# Mutations in an antibody Fv against toxin YoeB

The target was the bacterial toxin YoeB: MKIAFTELSWHDYLWFQQNDKKLLKRINLLIKAIARDPFDGIGKPEPLKANLSGYWSRRINSEHRLVYTIADRDLLIISCRFHYQR

The starting Fv, numbered sequentially along each chain, was: VH: EVQLVQSGAEVKKPGESLKISCKGSGYLDEKTYFGWVRQMPGKGLEWMGDILPSVDIITYSEKFKVQVTISADKSISTAYLQWSSLKASDTAMYYCAREDVSHSGGTKTLKIYWGQGTLVTVSS VL: DIVMTQTPLSLSVTPGQPASISCRSSQSLDEYSDPALLHWYLQKPGQSPQLLIYKASNRASGVPDRFSGSGSGTDFTLKISRVEAEDVGVYYCSQVRLVPKTFGQGTKVEIK

Folding the sequences together gives this model.
Amino acid sequence: MKIAFTELSWHDYLWFQQNDKKLLKRINLLIKAIARDPFDGIGKPEPLKANLSGYWSRRINSEHRLVYTIADRDLLIISCRFHYQR
Amino acid sequence: EVQLVQSGAEVKKPGESLKISCKGSGYLDEKTYFGWVRQMPGKGLEWMGDILPSVDIITYSEKFKVQVTISADKSISTAYLQWSSLKASDTAMYYCAREDVSHSGGTKTLKIYWGQGTLVTVSS
Amino acid sequence: DIVMTQTPLSLSVTPGQPASISCRSSQSLDEYSDPALLHWYLQKPGQSPQLLIYKASNRASGVPDRFSGSGSGTDFTLKISRVEAEDVGVYYCSQVRLVPKTFGQGTKVEIK
């Protein structure tokens, strides 16, 4: 399985690496869980609706969500930060 | 109700190959998940690995990763557990389990169905 | 690996009396405010396991209300308010938070 980030989600990932290693560890835990099962597991996985149909969300903490999708066995990470900015 | 039917009991000799099956009734949902669990005689349950057939994700316990192969055929809703070379220590009951997760109506429910088990006996 | 420890390993109960089974994990199952991914199974004599409780406290479909689950962190409990003859078997807790998925050793419940 390939794991890919967008430019924006990669920027956010690196920001956590430099500024919040506890949340980075949480994000990594979620990515490992998604790679094992995209549809169930930790982080209260939920399917998104409307213009994000086909995408899923998992909870990083009260403020941040991990948004992702699976296509042809590839995992694409769309966002690791607040929905309100994007 | 979903029923999981496993292939019949097997009596084998060390060094022989074996492929056992677990067939689920009904439609195979994209989120349907099959797991394999070993129970050695008189012992507890041990997770061996899982497969998510919709996206072909296979996860193994490190203990079993080099000993067995897990696979599935989506077209017939069947999961498989396979040994290339059986050992006497492989004598056990093998269960499959199917997990269905529902997200409909905003309510999340988990259903786990177990097969009847396949007894594998390996003796010289 | 997350080690799951059940107590007691054996329990002999008079019909109609309550029973309680403890399951302790070597790591927290609900860090980051996650739901505890802990399940309870019953394996009746000569049968396959069957799901009783999922995510610590949710009864599976068709499971009588005399079964209840509770707990958080590392400590979880299965309670049977009034044990019946059909409840005989081995009870297992299981965590599915991390790989490898692990089971407790089992608790054998018998009728006195």
């Amino acid at each position: 399985m390939k794991i890919a980030f967008t430019e924006l989600s990669w920027h956010d990932y690196l920001w956590f690496q430099q500024n919040d290693k506890k949340l980075l560890k949480r994000i990594n835990l979620l990515i490992k869980a998604i790679a094992r099962d995209p549809f169930d597991g930790i982080g209260k996985p939920e399917p998104l609706k409307a213009n994000l149909s086909g995408y899923w969300s998992r909870r990083i903490n009260s403020e941040h969500r991990l948004v992702y999708t699976i296509a042809d066995r590839d995992l694409l990470i769309i966002s690791c930060r607040f929905h309100y900015q994007r | 109700e979903v029923q999981l039917v496993q292939s019949g009991a097997e009596v084998k000799k060390p060094g022989e190959s074996l492929k056992i099956s677990c067939k689920g009734s009904g439609y195979l949902d994209e989120k349907t998940y099959f797991g394999w669990v070993r129970q050695m005689p008189g012992k507890g349950l041990e997770w061996m690995g899982d497969i998510l057939p919709s996206v072909d994700i296979i996860t193994y316990s490190e203990k079993f990763k080099v000993q067995v192969t897990i696979s599935a055929d989506k077209s017939i809703s069947t999961a498989y557990l396979q040994w290339s070379s059986l050992k006497a220590s492989d004598t056990a009951m093998y269960y499959c389990a199917r997990e269905d997760v529902s997200h409909s109506g905003g309510t999340k429910t988990l259903k786990i169905y177990w097969g009847q088990g396949t007894l594998v006996t390996v003796s010289s | 690996d997350i080690v799951m420890t059940q107590t007691p390993l054996s329990l002999s109960v008079t019909p109609g009396q309550p029973a309680s089974i403890s399951c302790r994990s070597s790591q927290s199952l609900d860090e980051y405010s996650d739901p505890a991914l802990l399940h309870w199974y019953l394996q009746k004599p000569g049968q396959s396991p069957q799901l009783l409780i999922y995510k610590a406290s949710n009864r599976a479909s068709g499971v009588p209300d005399r079964f209840s689950g509770s707990g958080s962190g590392t400590d979880f409990t299965l309670k049977i308010s009034r044990v019946e003859a059909e409840d005989v078997g081995v009870y297992y807790c299981s965590q599915v938070r991390l790989v490898p998925k692990t089971f407790g050793q089992g608790t054998k419940v018998e009728i006195k």

All structures and binding outcomes described here were computed rather than measured.

## Round 1: light-chain S33W and L37Y

Light-chain S33 grazed target K44 and R59, while light-chain L37 rested against target loop residues G41 and I42. Making both aromatic was predicted to diminish binding sharply. The variant could not be placed reliably on YoeB. The larger rings may have crowded the interface, though neither mutation was tested alone.

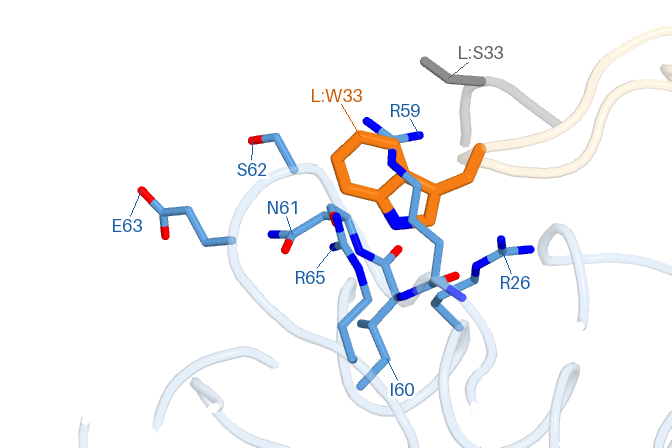
Light-chain S33W overlaid on the earlier pose near target R59 and N61, with the old side chain gray, the new one orange and target residues blue. Here and below, any dashes link polar atoms that lie close in one sampled model; the text goes by what most predictions agree on, which may be fewer bonds.

## Round 2: heavy-chain E99Y and K108F

In CDR-H3, E99 lay near the similarly charged target D40, and K108 brushed target P45. With both replaced, predicted affinity was far lower. No dependable binding mode emerged, suggesting that any relief of charge repulsion was outweighed by the added bulk or the loss of the lysine.

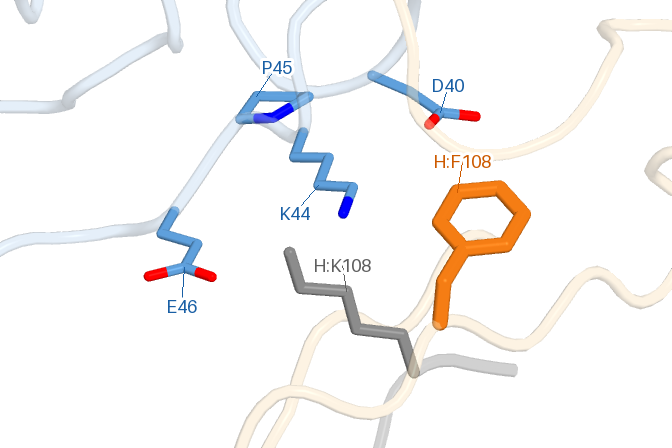
Heavy-chain K108F superimposed on the earlier pose, with target D40, K44, P45 and E46.

## Round 3: light-chain R97Y

Light-chain R97, in CDR-L3, contacted target I42 and hydrogen-bonded through its backbone to target R36, but sat near the positive target R26. Tyrosine here gave a much poorer predicted binder. Its placement was uncertain; the flexible arginine may have fitted against target I42 in a way that a rigid ring could not.

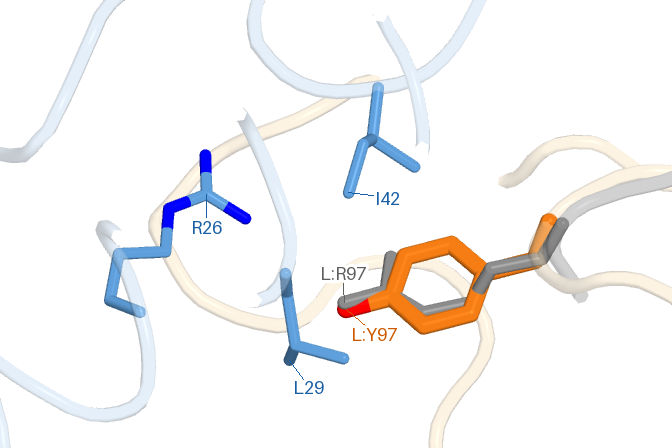
Light-chain R97Y beside target R26, L29 and I42.

## Round 4: heavy-chain L52R and light-chain R97D

Heavy-chain L52, in CDR-H2, lay against target P38 and F39, and light-chain R97 bordered target I42 and R26. The modelled interface deteriorated severely, leaving no trustworthy pose. Aspartate could in principle complement target R26, but shortening that side chain, or putting a charge on the nonpolar patch, probably cost more.

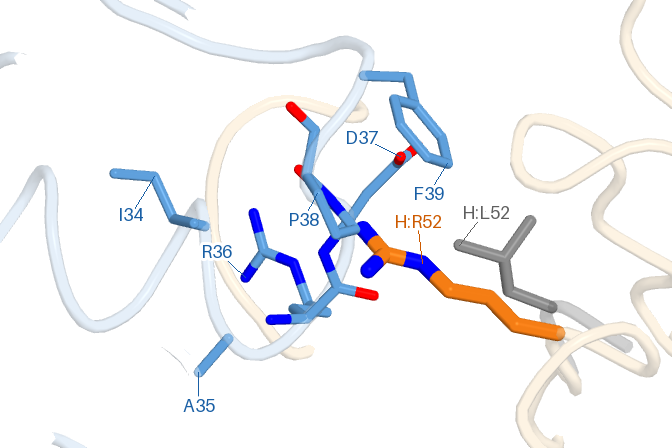
Heavy-chain L52R laid onto the earlier pose, alongside target residues I34 to F39.

## Round 5: light-chain Y32D

Light-chain Y32, in CDR-L1, leaned on R26 in a target helix. Substituting aspartate was predicted to diminish binding greatly. New contacts could not be assigned with confidence, so any loss of aromatic packing remained only a possible explanation.

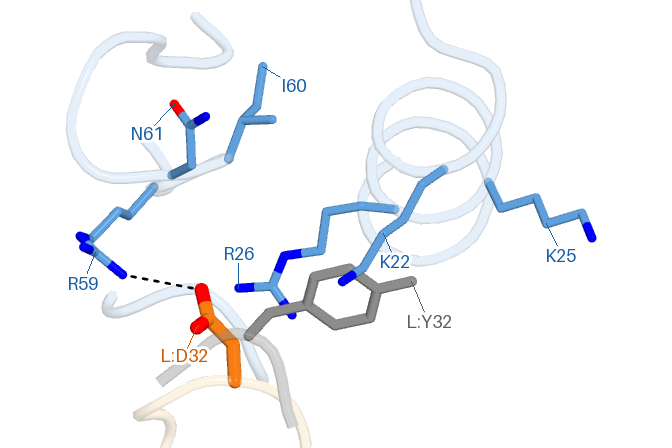
Light-chain Y32D near target K22, K25, R26 and R59.

## Round 6: light-chain Y32D and V96T

The same mutation facing target R26 was paired with a change at light-chain V96, which skimmed target R36. Predicted affinity was essentially unchanged, and the starting design remained the current lead. Light-chain D32 contacted target R26, formed a salt bridge with it and made a backbone hydrogen bond to target R59. Light-chain T96 had no persistent target contact, so the contacts did not explain why it offset the loss in round 5.

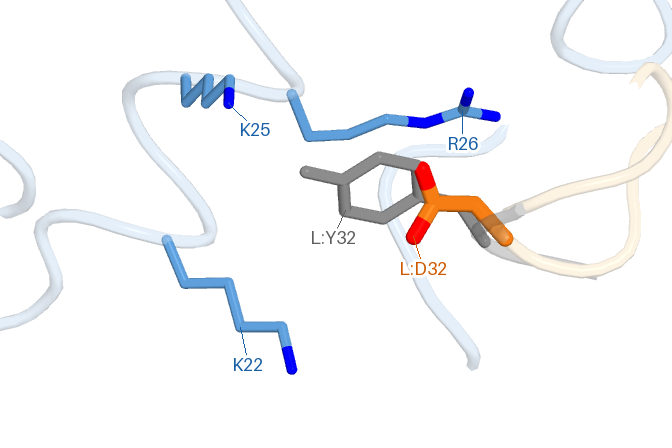
Light-chain Y32D with target K22, K25 and R26.

## Round 7: heavy-chain L110F

Heavy-chain L110, in CDR-H3, only just reached target D40. Phenylalanine gave neither a better nor a poorer predicted binder and was not kept. The ring made the same marginal contact, suggesting that this position contributed little directly.

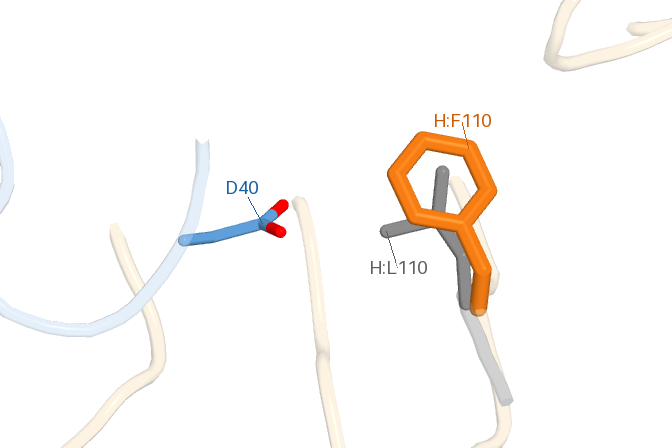
Heavy-chain L110F and target D40.

## Round 8: heavy-chain K108Y and light-chain R97Y

Tyrosines replaced heavy-chain K108, in glancing contact with target P45, and light-chain R97, which met target I42 and R36. Predicted affinity was much lower, and no reliable complex was obtained. Light-chain R97Y had caused a large loss alone and could account for this one, leaving the effect of heavy-chain K108Y unresolved.

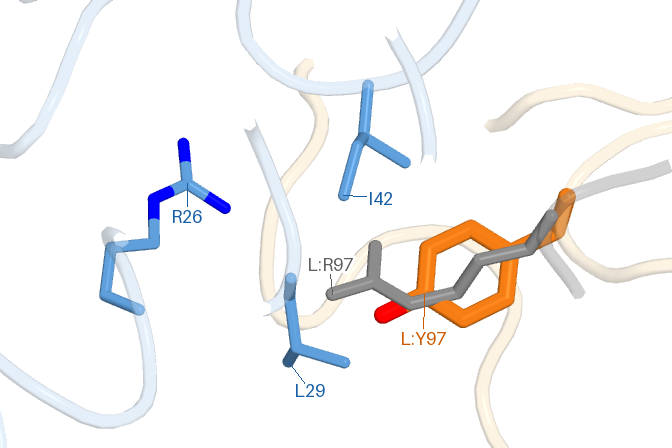
Light-chain R97Y among target R26, L29 and I42.

## Round 9: light-chain Y32K

Lysine replaced the light-chain tyrosine that lay against target R26. The modelled interface deteriorated markedly. No settled pose was found, plausibly because the mutation both removed a ring and brought positive charge toward target K22, K25 and R26.

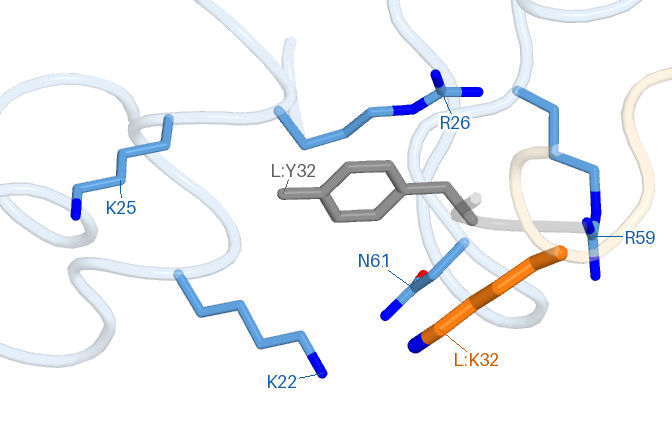
Light-chain Y32K overlaid on the earlier pose, near target K22, K25, R26 and R59.

## Round 10: heavy-chain L52K and D56T

Heavy-chain L52 covered target P38 and F39, while heavy-chain D56 formed a salt bridge with target R73. The double mutant was a far poorer predicted binder, with no well-defined placement. As in round 4, a charge may have suited the nonpolar patch badly, but removal of the acidic partner for target R73 could also have mattered.

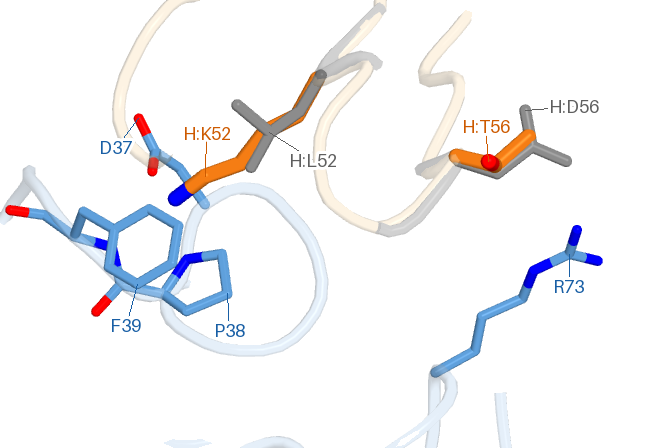
Heavy-chain L52K and D56T superimposed on the earlier pose, with target D37, P38, F39 and R73.

## Round 11: heavy-chain L110M

Heavy-chain L110, at the fringe of target D40, became methionine. Predicted affinity held about level, and leucine was retained. Methionine made no consistent target contact, again pointing to a peripheral site tolerant of different hydrophobic side chains.

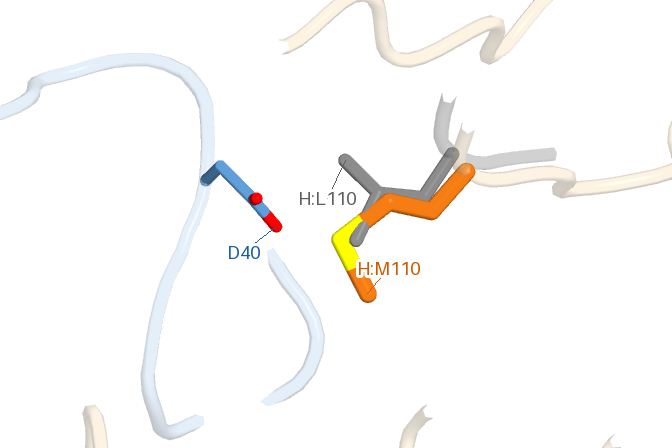
Heavy-chain L110M shown with target D40.

## Round 12: heavy-chain E99R

This mutation reversed the charge of heavy-chain E99, which sat close to the acidic target D40. It was predicted to boost binding, and the variant became the current lead. Heavy-chain R99 formed salt bridges with target D37 and D40. Light-chain K55 also paired with target D40, while heavy-chain V101 lost its packing there. Turning repulsion into attraction at this acidic loop was the likely source of the gain.

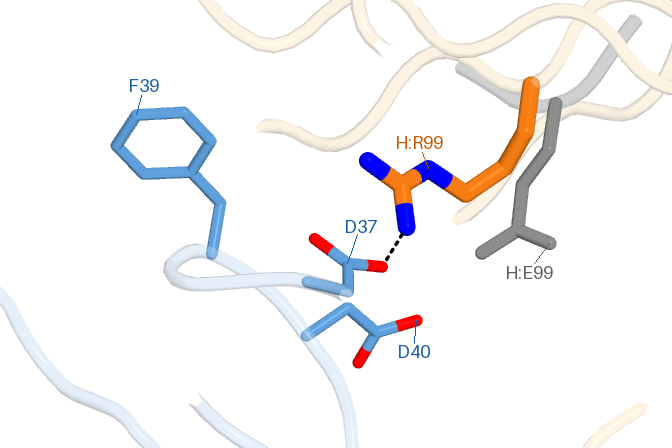
Heavy-chain E99R beside target D37, F39 and D40.

## Round 13: light-chain D34E

Light-chain D34 formed a salt bridge with target R26, touched target I42 and hydrogen-bonded to the backbone of target G43. With glutamate, predicted affinity was far lower than for the current lead. Light-chain E34 instead contacted target K44 and bonded to its backbone. Light-chain E31 took over the bridge to target R26, and light-chain Y32 lost its packing against target K22. The extra methylene apparently spoiled a geometry that charge alone could not preserve.

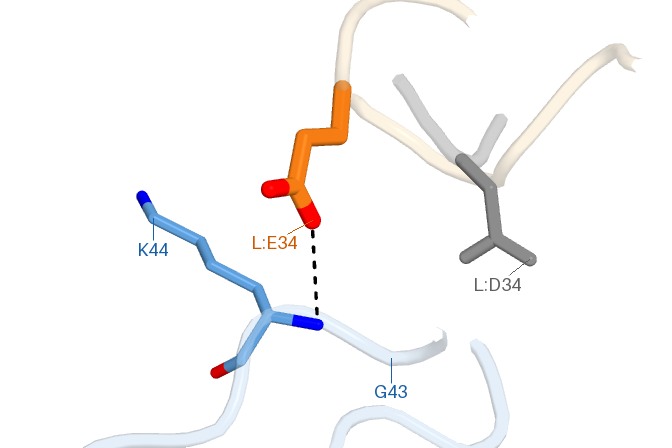
Light-chain D34E near target G43 and K44, with the earlier binder laid onto the new pose.

## Round 14: heavy-chain K108Y and light-chain S33D

Both original residues made only faint contacts, heavy-chain K108 with target P45 and light-chain S33 with target K44 and R59. The modelled interface improved, and both mutations joined heavy-chain E99R in the current lead.

Heavy-chain Y108 packed against target D40 and hydrogen-bonded to it, whereas light-chain D33 stayed marginal. Heavy-chain Y33 gained hydrogen bonds to target D37 and the F39 backbone. Heavy-chain V101 returned to target D40, which lost its bridge to light-chain K55. A closer fit around the acidic loop may have helped, as may an aspartate near basic target residues, but the contributions were not separated.

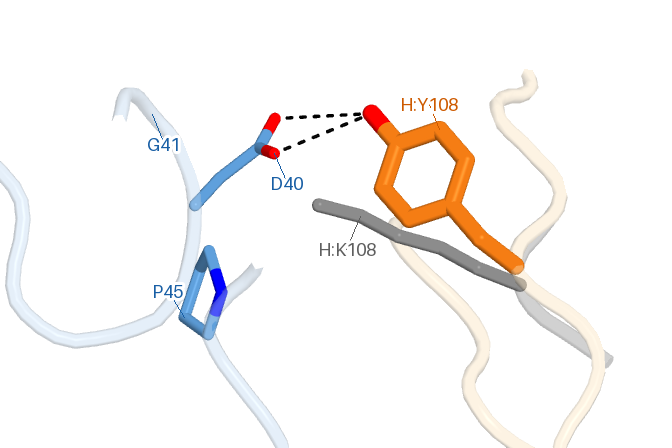
Heavy-chain K108Y with target D40, G41 and P45.

## Round 15: heavy-chain V55L

In the current lead, heavy-chain V55 of CDR-H2 lightly touched target R73. Leucine was predicted to leave binding much as it was and was not carried forward. It reached target F39 and I70 and made a backbone hydrogen bond to target R73; why these contacts brought no gain was unclear.

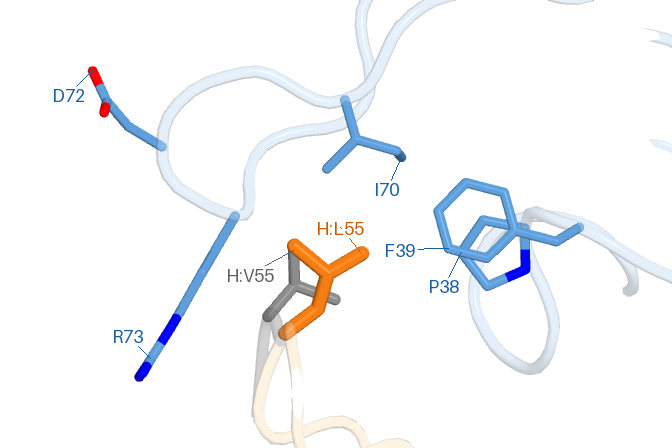
Heavy-chain V55L near target F39, I70 and R73.

## Round 16: heavy-chain Y33L and light-chain Y32E

Heavy-chain Y33, in CDR-H1, lay against target D37 and hydrogen-bonded to it and to the target F39 backbone. Light-chain Y32 rested on target K22 and R26. Replacing both gave a comparable predicted binder, so the current lead stood. Both new side chains made only slight contacts. However, light-chain D33 bridged to target R59, heavy-chain R99 packed against target D40, and heavy-chain L52 traded target P38 for D37. These adjustments may have compensated for the missing tyrosines.

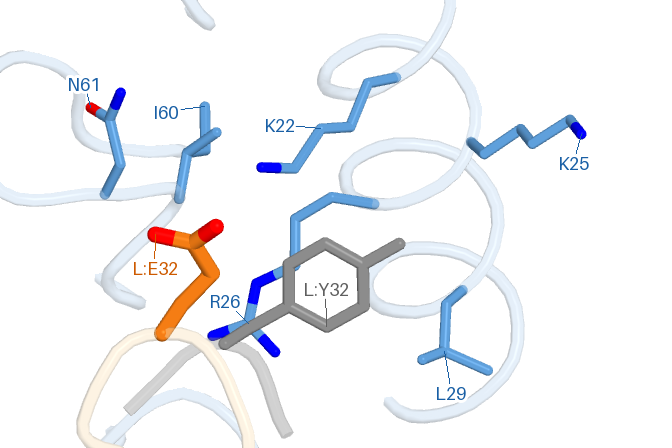
Light-chain Y32E among target K22, R26, I60 and N61.

## Round 17: heavy-chain V101G and L110F

Heavy-chain V101 sat against target D40, which heavy-chain L110 scarcely reached. The pair of mutations was predicted to diminish binding substantially. Heavy-chain G101 held no stable contact, and F110 remained peripheral. Heavy-chain Y33 lost its hydrogen bonds to target D37 and F39, and heavy-chain H103 lost its bond to the target P45 backbone. Because L110F had been neutral in the starting design, glycine was the likelier cause, perhaps through lost packing and a looser CDR-H3.

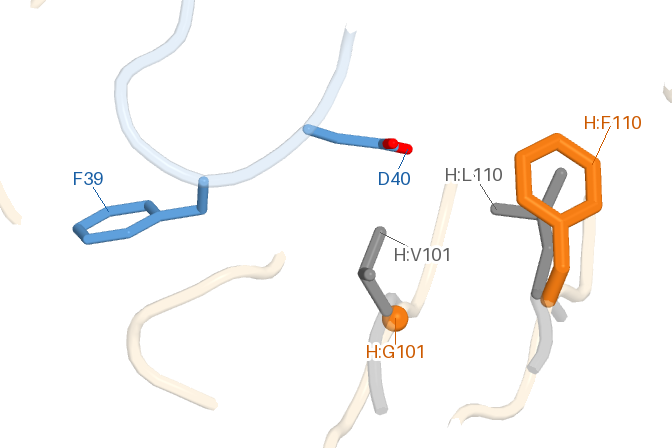
Heavy-chain V101G and L110F with target F39 and D40.

## Final design: heavy-chain E99R and K108Y, light-chain S33D

The round 14 variant ranked best overall and was a far better predicted binder than the starting design.

Its sequence was: VH: EVQLVQSGAEVKKPGESLKISCKGSGYLDEKTYFGWVRQMPGKGLEWMGDILPSVDIITYSEKFKVQVTISADKSISTAYLQWSSLKASDTAMYYCARRDVSHSGGTYTLKIYWGQGTLVTVSS VL: DIVMTQTPLSLSVTPGQPASISCRSSQSLDEYDDPALLHWYLQKPGQSPQLLIYKASNRASGVPDRFSGSGSGTDFTLKISRVEAEDVGVYYCSQVRLVPKTFGQGTKVEIK

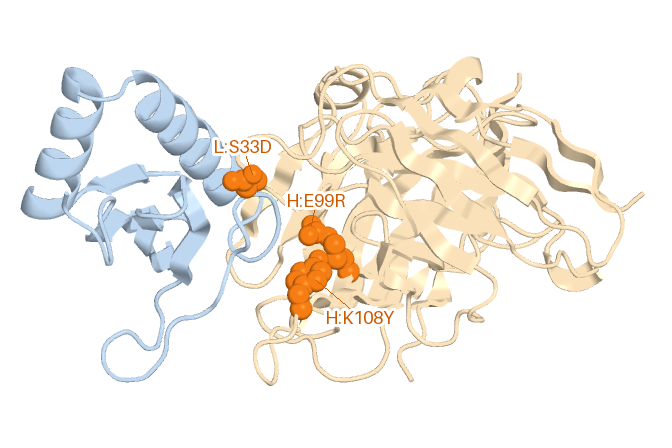
The final complex, with YoeB pale blue, the Fv pale orange and the side chains of heavy-chain E99R and K108Y and light-chain S33D as orange spheres.

The predictions favored a binder that complemented the target loop from D37 to P47. Target D37 and D40 were best served by a positive side chain at heavy-chain position 99, the only mutation to raise predicted affinity alone. Around it, heavy-chain Y33 and Y108 supplied hydrogen bonds and V101 supplied packing. Nonpolar heavy-chain L52 covered target P38 and F39, light-chain L37 and R97 met target I42, and heavy-chain K31 and H103, never varied, lay against target W56.

Facing target R26, the models preferred a short acid at light-chain position 34. Light-chain position 32 suited tyrosine and accepted an acid only alongside other changes, while heavy-chain positions 55 and 110 tolerated the hydrophobic replacements tried. The predictions argued against lysine at light-chain position 32, lengthening light-chain D34 or replacing light-chain R97 with tyrosine. On the weaker evidence of paired mutations, they also disfavored positive charge at heavy-chain position 52, glycine at heavy-chain position 101 and bulky aromatics at light-chain positions 33 and 37.